Mutating a minibinder against cellulose synthase

The target is cellulose synthase from Caulobacteraceae.

Target sequence: MLKSLSSRTAAPEAAKVADAADLRYLAARQFSAQWRAVMLAMADELFENFSAQEAWGFYRQIGLRVSRSVALPPVKTLEELEASLNVVLAEMDWGYVSLSLADSAIAIRHRAYPGQYLEDASGHWRRAFCALLEGVYTVWLQSQGGRPEMTATHREGASDDVLEFSYGL

Starting binder: MLKAIFNLLADPEPTPEDIEDYMALYSETYARYKANGGSSLDREVLRLAGRRLKKLMSPEEYREFIEAFR

Backbone model:
Amino acid sequence: MLKSLSSRTAAPEAAKVADAADLRYLAARQFSAQWRAVMLAMADELFENFSAQEAWGFYRQIGLRVSRSVALPPVKTLEELEASLNVVLAEMDWGYVSLSLADSAIAIRHRAYPGQYLEDASGHWRRAFCALLEGVYTVWLQSQGGRPEMTATHREGASDDVLEFSYGL
Amino acid sequence: MLKAIFNLLADPEPTPEDIEDYMALYSETYARYKANGGSSLDREVLRLAGRRLKKLMSPEEYREFIEAFR
Repeated sequence: MLKSLSSRTAAPEAAKVADAADLRYLAARQFSAQWRAVMLAMADELFENFSAQEAWGFYRQIGLRVSRSVALPPVKTLEELEASLNVVLAEMDWGYVSLSLADSAIAIRHRAYPGQYLEDASGHWRRAFCALLEGVYTVWLQSQGGRPEMTATHREGASDDVLEFSYGL
Repeated sequence: MLKAIFNLLADPEPTPEDIEDYMALYSETYARYKANGGSSLDREVLRLAGRRLKKLMSPEEYREFIEAFR
């Protein structure tokens, strides 16, 4: 089934506006059904029963562990870094990223995080994943020559849908 | 190039000793920018390195340097 032998018919150039109900159905399946309830419950437990700093720190540490077990190949430019990050993120179904260069930092904009379109009334899962990504981006950019004193720090953006970080001092 | 960018970002108060590194970063990035049809990330690097050089160099030095990249 997964092996497609035929060349695919060229997609139409103009994309239709997707139906909101269809998008909601597809987005709900983005987060693995096998683990969804456990991951959401864990985020609720930590942010309800520990201080915000402790819960954030826990998830940040998990991010450090994940990024050490999932290596990023060495790259030479910001453009190559962006592409390499997107290869690894896509392999994990964690969304995708765009980079830009601010005056004192690399700006990181992460889109399509797992569970983005699911009910998260408390916001605890979003906060957990932001904390996790702080750890992940800190380690991955350090592995490419980032200085030991530089870290990724979450920044509130205009939209809850795009997770924003600043990598720098 | 990437290491040079990280070093630039880790140095909030650049000094005249950094001029050669910023010139190298600018020159290497400019060559890449021209060869690759002008990526937006390369443009951002040129802008930032250029601003650092403008702050560190005399107006004469900066004008002479930047003239090579017209």

All structures and binding effects described here come from computation rather than experiment.

The first step is L2T/A10S/R52F. In the binder's first helix, L2 nestles among the target's V75, K76, T77, L78 and L81, and A10 meets the target's R147. R52, in the third helix, grazes the target's D103. The result is a large predicted loss. S10 gains a hydrogen bond to R147 and F52 finds no partner, while T2 keeps only a hydrogen bond to the K76 backbone. Threonine is probably too small and polar to replace leucine there.

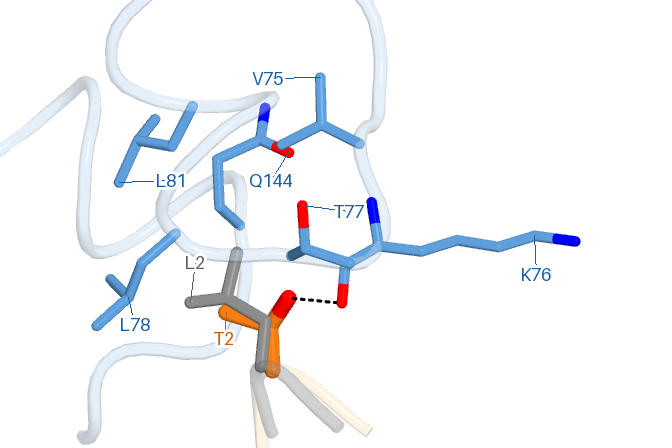
L2T beside target V75, K76, T77, L78 and L81, with the old side chain gray, the new one orange and target residues blue. Throughout, dashed lines are the polar contacts of just the one model drawn; some don't hold up in repeat predictions, and the text doesn't count them.

Next comes L41F/L48I/G50A, all in the third helix. L41 rests on the target's L78 and E79, L48 on its L101 and D103, and G50 has no lasting contact. The variant comes out behind the starting design in the prediction. F41 reaches further, to target L99 and S100, I48 keeps the same partners, and A50 touches nothing. A few contacts drop away elsewhere, but none clearly explains the loss.

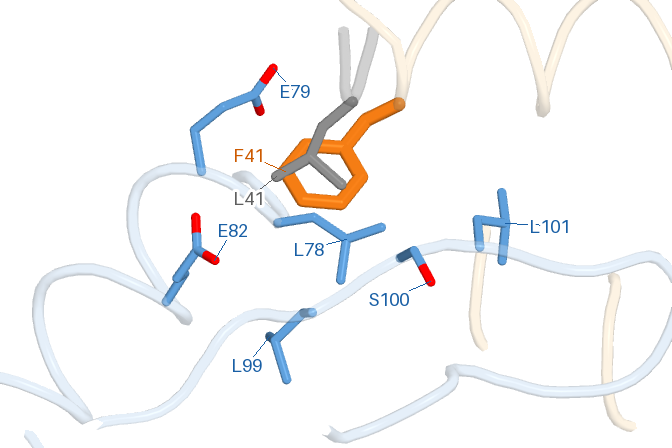
L41F near target L78, E79, L99 and S100.

L2D/E44F/R52W revisits L2 and R52 and also changes E44, which lies against the target's S100 and hydrogen bonds to its L101 backbone. This is predicted to impair binding severely. No reliable bound arrangement emerges, so there are no new contacts to read. One plausible cause is the cost of burying a charged aspartate among the target's hydrophobic side chains.

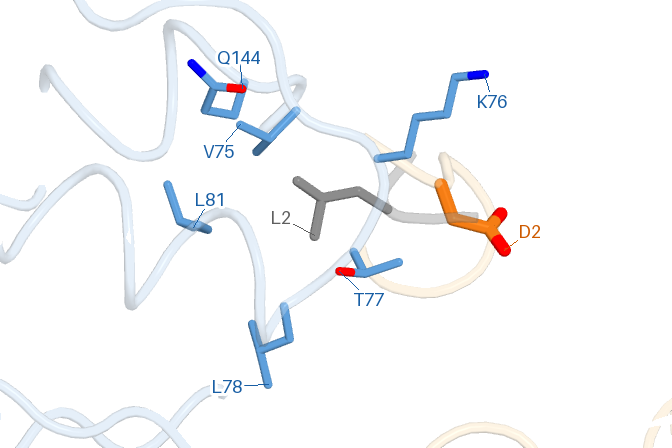
L2D with target V75, K76, T77, L78 and L81.

In F6V/R32P/R47E, the first-helix residue F6 starts out touching the target's I106, L141, Q144, G145, G146 and Y167. R32, in the second helix, hydrogen bonds to target T77 and forms a salt bridge with E79, while R47 pairs with target D103. The prediction ranks the variant worse. The binder shifts, V6 retains only I106, L141 and Y167, and both salt bridges disappear. Valine may be too short, and proline may also disturb the helix.

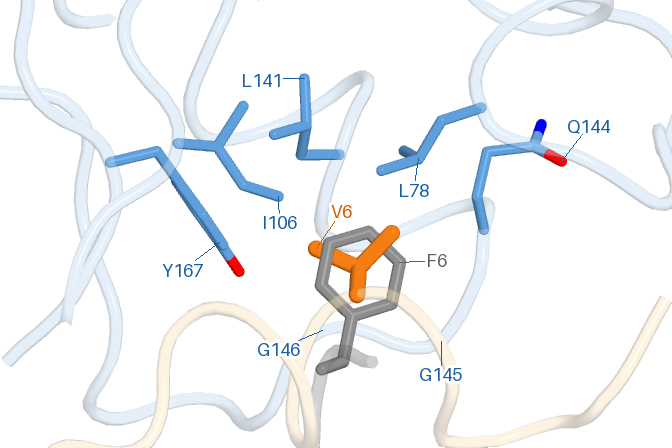
F6V among target I106, L141, Q144, G145, G146 and Y167.

L2I/F6L/E44G changes the two hydrophobic residues seated by the target's L78 and Y167, along with the glutamate at its L101 backbone. It scores below the starting design in the prediction. I2 loses its packing with V75, T77 and L81, L6 lets go of I106 and L141, and G44 hardly reaches L101. The fit looks looser at all three sites, so the blame cannot be placed on one.

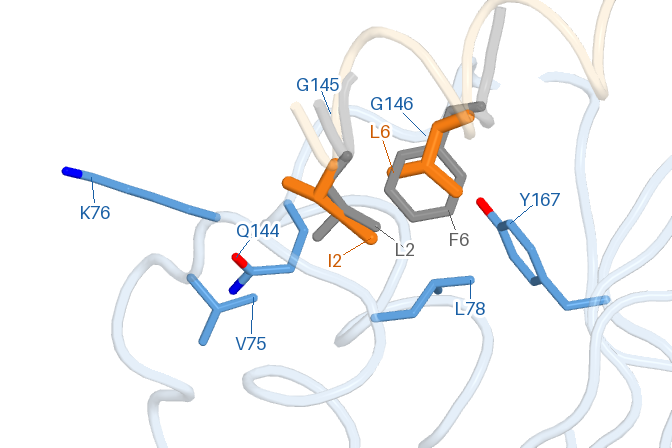
F6L and L2I with target K76, L78, Q144, G145, G146 and Y167.

The following step is L9N/R32H/E44Y. Besides R32 at the target's T77 and E44 at its S100, it replaces L9, a first-helix residue covering the target's L101, S104, A105, I106 and M150. The predicted loss is large, and the model cannot place the binder with confidence. Asparagine likely suits that largely nonpolar patch poorly, though the bulky Y44 could contribute.

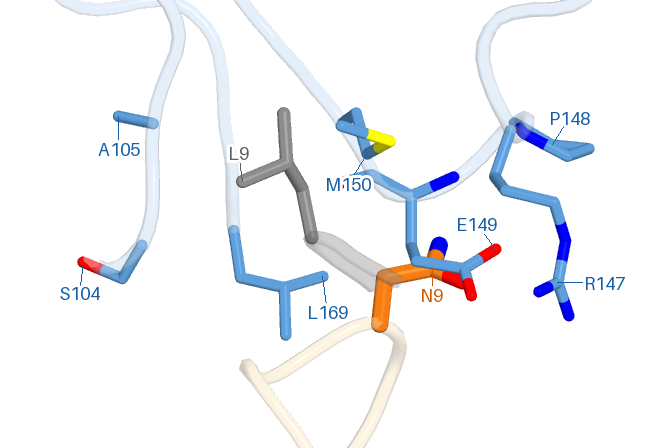
L9N, laid onto the earlier design's pose, near target S104, A105, R147, M150 and L169.

I5V/S39L/E44Q alters I5, which leans on the target's L78, the loop residue S39, which brushes its E79, and again E44 beside its S100 and L101. This brings a predicted gain. V5 makes only light contact, L39 settles against E79, and Q44 keeps the backbone hydrogen bond while also lying against L101. Added packing and one less negative charge facing an acidic surface may outweigh the loss of binder R32's salt bridge. All three mutations carry forward as the working design.

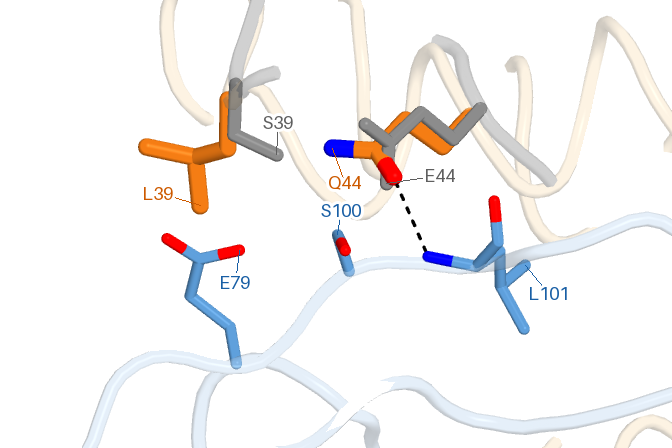
E44Q and S39L beside target E79, S100 and L101.

K3I/R32A/L48P replaces K3, which skims the target's G145, R32 on its T77, and L48 on its L101 and D103. The variant falls behind the working design in the prediction. I3 stays peripheral, A32 leaves the interface, and P48 touches only L101. Proline lacks the backbone hydrogen that a helix needs, so it may unsettle the third helix.

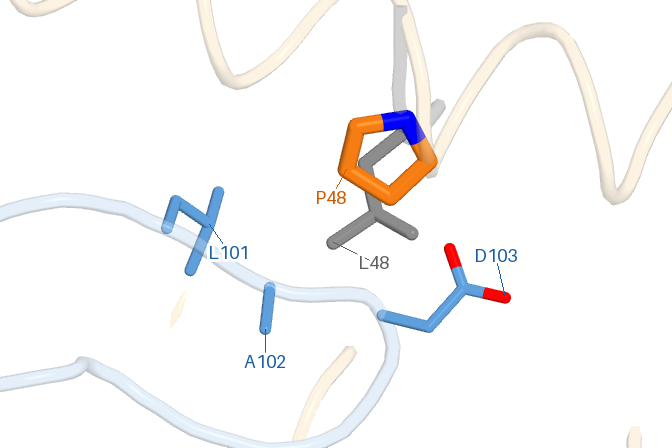
L48P near target L101, A102 and D103.

Then comes R32Y/S40R/L41Y. R32 still holds the target's T77, S40 only grazes its E79, and L41 now sits among its L78, E79, E82 and L99. The combination is predicted to impair binding. Y41 adds hydrogen bonds to E82 and the L99 backbone, but R40 only brushes those residues and Y32 loses T77. The tyrosine may be taking partners that the arginine could otherwise use.

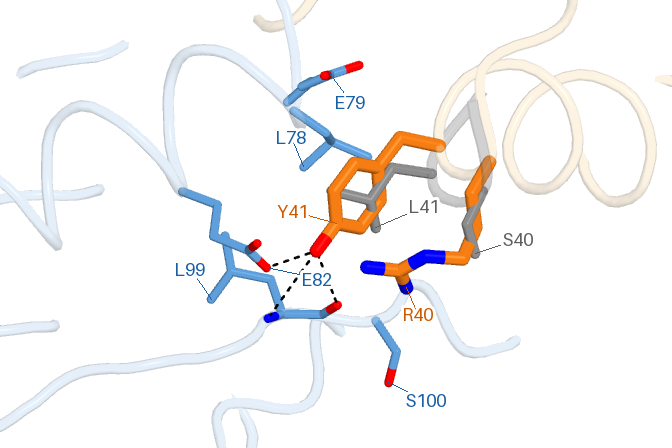
L41Y and S40R with target L78, E79, E82, L99 and S100.

F6L/R32H/S40R combines three mutations seen separately before, replacing F6 by the target's Y167, R32 on its T77, and S40 near its E79. The variant scores above the working design in the prediction. With leucine still at position 41, R40 forms a salt bridge with target E82 and a hydrogen bond to the L99 backbone. L6 covers Q144, G145, G146 and Y167, H32 stays against T77, and binder M1 gains a backbone hydrogen bond to target K76. The arginine is an appealing explanation, though its effect is not isolated. This becomes the working design, and it shows that a mutation from a losing combination can deserve another try.

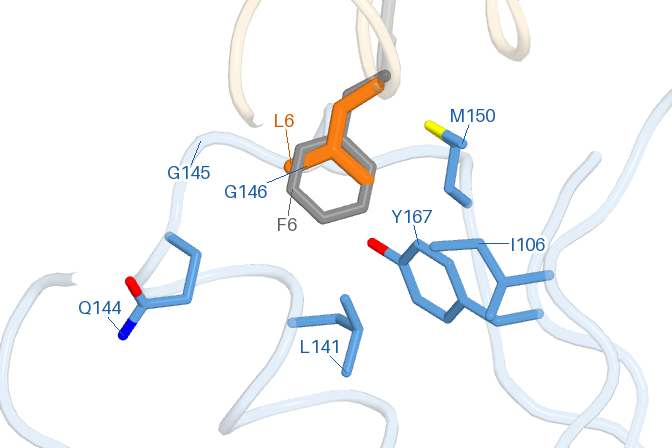
F6L among target I106, L141, Q144, G145, G146 and Y167.

N7W/L9E/L41Y changes N7, at the fringe of the target's R147, L9 on its L101 and S104 to I106, and L41 between its L78 and L99. The variant ranks far worse in the prediction. W7 gains contacts with G145 through R147 and Y41 makes its two hydrogen bonds again, but E9 scarcely meets the target. Trading a hydrophobic anchor for a negative charge near target D103 probably costs more than those additions return.

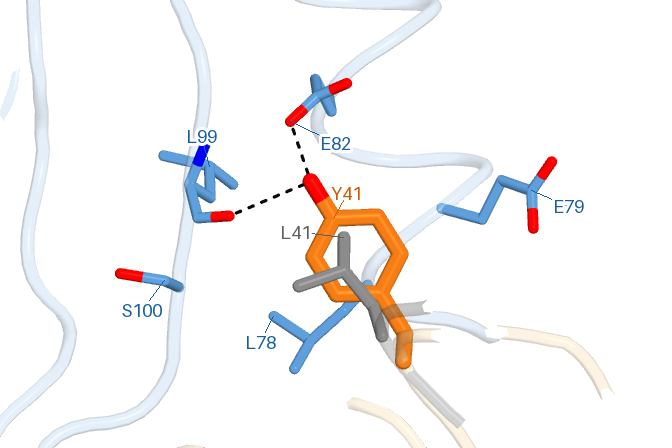
L41Y beside target L78, E79, E82 and L99.

In K3Y/L6Y/R40K, the outgoing residues are K3, lightly touching the target's Q144 and G145, L6 against its Q144 to G146 and Y167, and R40 at its E82 and L99. The outcome is a predicted loss. Y3 rests on G145, and Y6 reaches I106 and hydrogen bonds to the L141 backbone, but binder L2 slips off target V75 and L81. K40 keeps the salt bridge without the backbone hydrogen bond. Tyrosine may displace the helix tip, and lysine offers less hydrogen bonding reach than arginine.

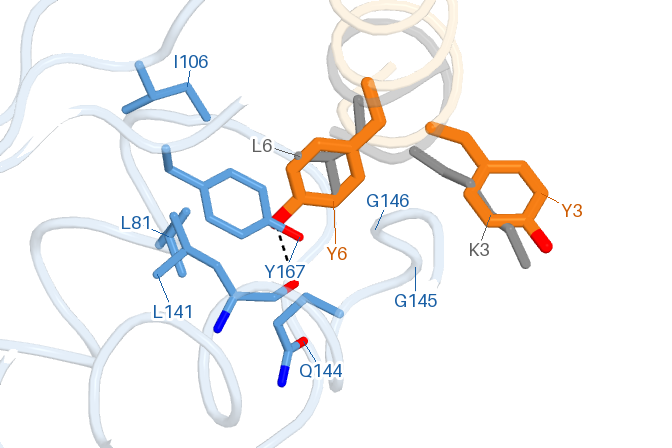
L6Y and K3Y with target L81, I106, L141, Q144, G145 and Y167.

N7D/E20P/V45T involves N7 near the target's R147, the second-helix residue E20, which has no lasting contact, and V45 on the target's L101. Predicted binding is essentially unchanged, and the working design stays. D7 remains marginal, P20 stays clear of the target, and T45 brushes L78 and L101. These positions seem fairly forgiving.

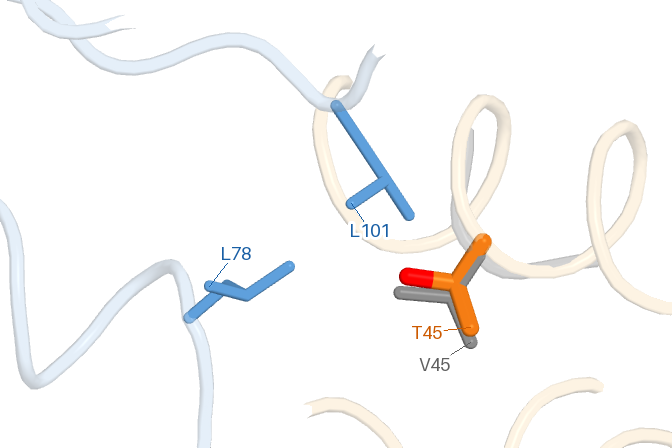
V45T near target L78 and L101.

H32Y/R40H/R51Y replaces H32 on the target's T77 and two arginines, R40 paired with its E82 and R51 with its D103. The variant comes out behind in the prediction. Y32 still touches T77, but H40 only skims E79 and Y51 has no steady partner. Losing two salt bridges is the likely cost.

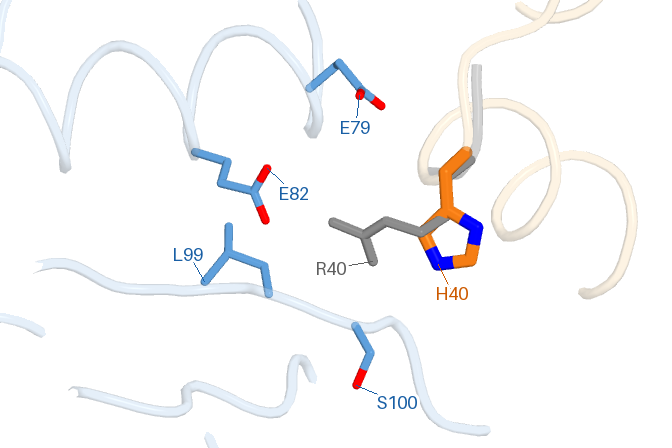
R40H with target E79, E82, L99 and S100.

L2F/L6F/R51N swaps the leucines seated by the target's L78 and Y167 and removes R51 from its D103. A large predicted loss follows. F2 keeps the leucine's neighbors and F6 regains I106, yet both backbone hydrogen bonds to target K76 vanish, and N51 makes no lasting contact. Two rings together may crowd the helix tip away from the target, compounding the missing salt bridge.

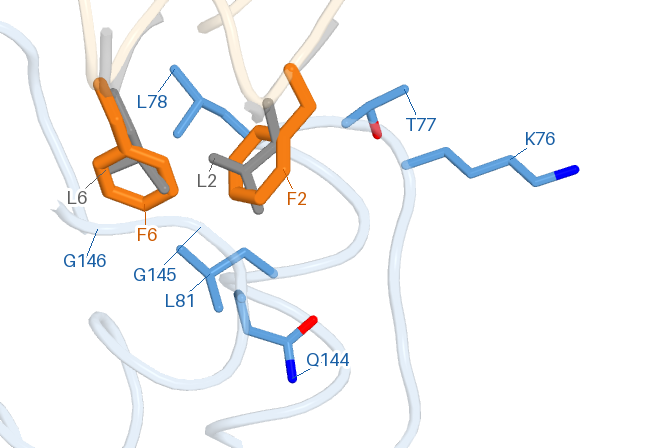
L2F and L6F among target K76, T77, L78, L81, Q144 and G145.

N7R/L41K/L48F changes N7 at the edge of the target's R147, L41 among its L78, E79, E82 and L99, and L48 on its L101 and D103. The prediction puts it about level with the working design, which is retained. R7 touches nothing and F48 keeps the old partners. K41 preserves the packing and forms salt bridges with E79 and E82, while binder R40 loses its hold on E82 and L99. One positive charge seems simply to take over from another.

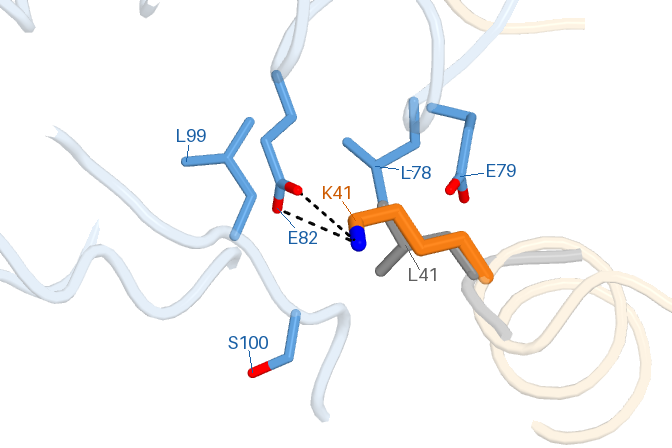
L41K beside target L78, E79, E82 and L99.

With L9I/L48R/R52V, the changes fall on L9, over the target's L101 and S104 to I106, L48 on its L101 and D103, and R52, which now hydrogen bonds to the D103 backbone. The variant ranks worse in the prediction. R48 gains a salt bridge and a backbone hydrogen bond with D103, but V52 loses contact and I9 trades L101 for M150. Isoleucine's different branching may fit less well, and a new bond to D103 may only replace the one lost.

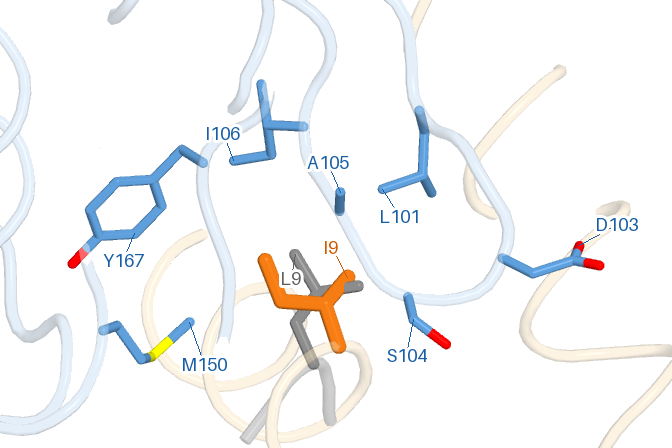
L9I with target L101, S104, A105, I106 and M150.

M1F/L6V/L39H alters M1, which touches the target's T77 and bonds to its K76 backbone, L6 by its Q144 to G146 and Y167, and L39 on its E79. This is predicted to impair binding greatly. H39 still meets E79, but F1 loses the backbone hydrogen bond and V6 touches only G146 and M150. As before, valine appears too short to fill this site.

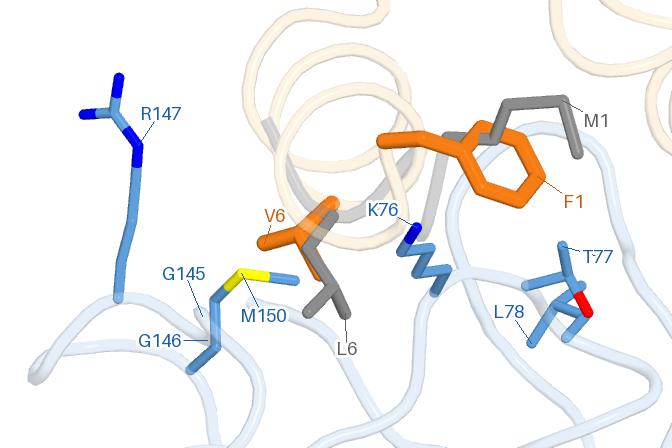
L6V and M1F near target K76, T77, G146 and M150.

The best design overall carries I5V/F6L/R32H/S39L/S40R/E44Q. It ranks far better than the start in the prediction, with a confidently modelled interface.

Final binder: MLKAVLNLLADPEPTPEDIEDYMALYSETYAHYKANGGLRLDRQVLRLAGRRLKKLMSPEEYREFIEAFR

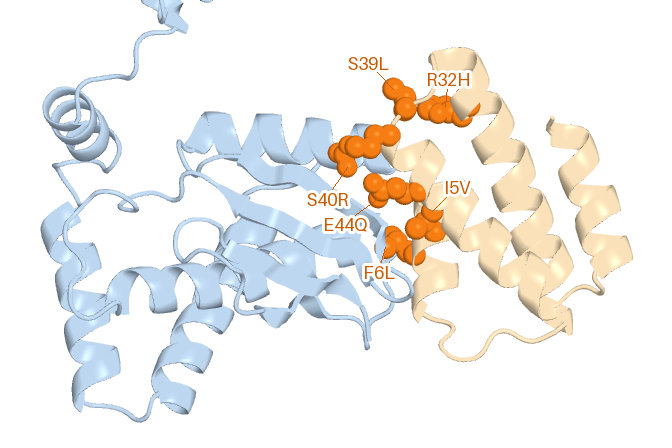
The final complex, with the target pale blue, the binder pale orange and the side chains that differ from the start as orange spheres.

The predictions favor a row of leucines along the binder's first helix. L2 fits by the target's V75, L78 and L81, L6 by its Q144 to G146 and Y167, and L9 over its L101 and I106, while the backbone at binder positions 1 and 2 hydrogen bonds to target K76. Every variant replacing L2 or L9 ranks worse, always alongside other mutations. Polar or charged residues at those two sites, valine at position 6 and extra aromatic bulk at the helix tip look best avoided.

On the third helix, the predictions favor positive charge facing the target's acids, with R40 at E82 and R51 at D103, and a neutral Q44 hydrogen bonding to the target's L101 backbone. Positions 41 and 48 suit side chains with long nonpolar stretches. Leucine serves at both, and lysine at 41 with phenylalanine at 48 appears tolerated, whereas aromatics at 41 and proline at 48 turn up only in predicted losses. Extra contacts at the edges seem worth little if they come at the expense of these anchors.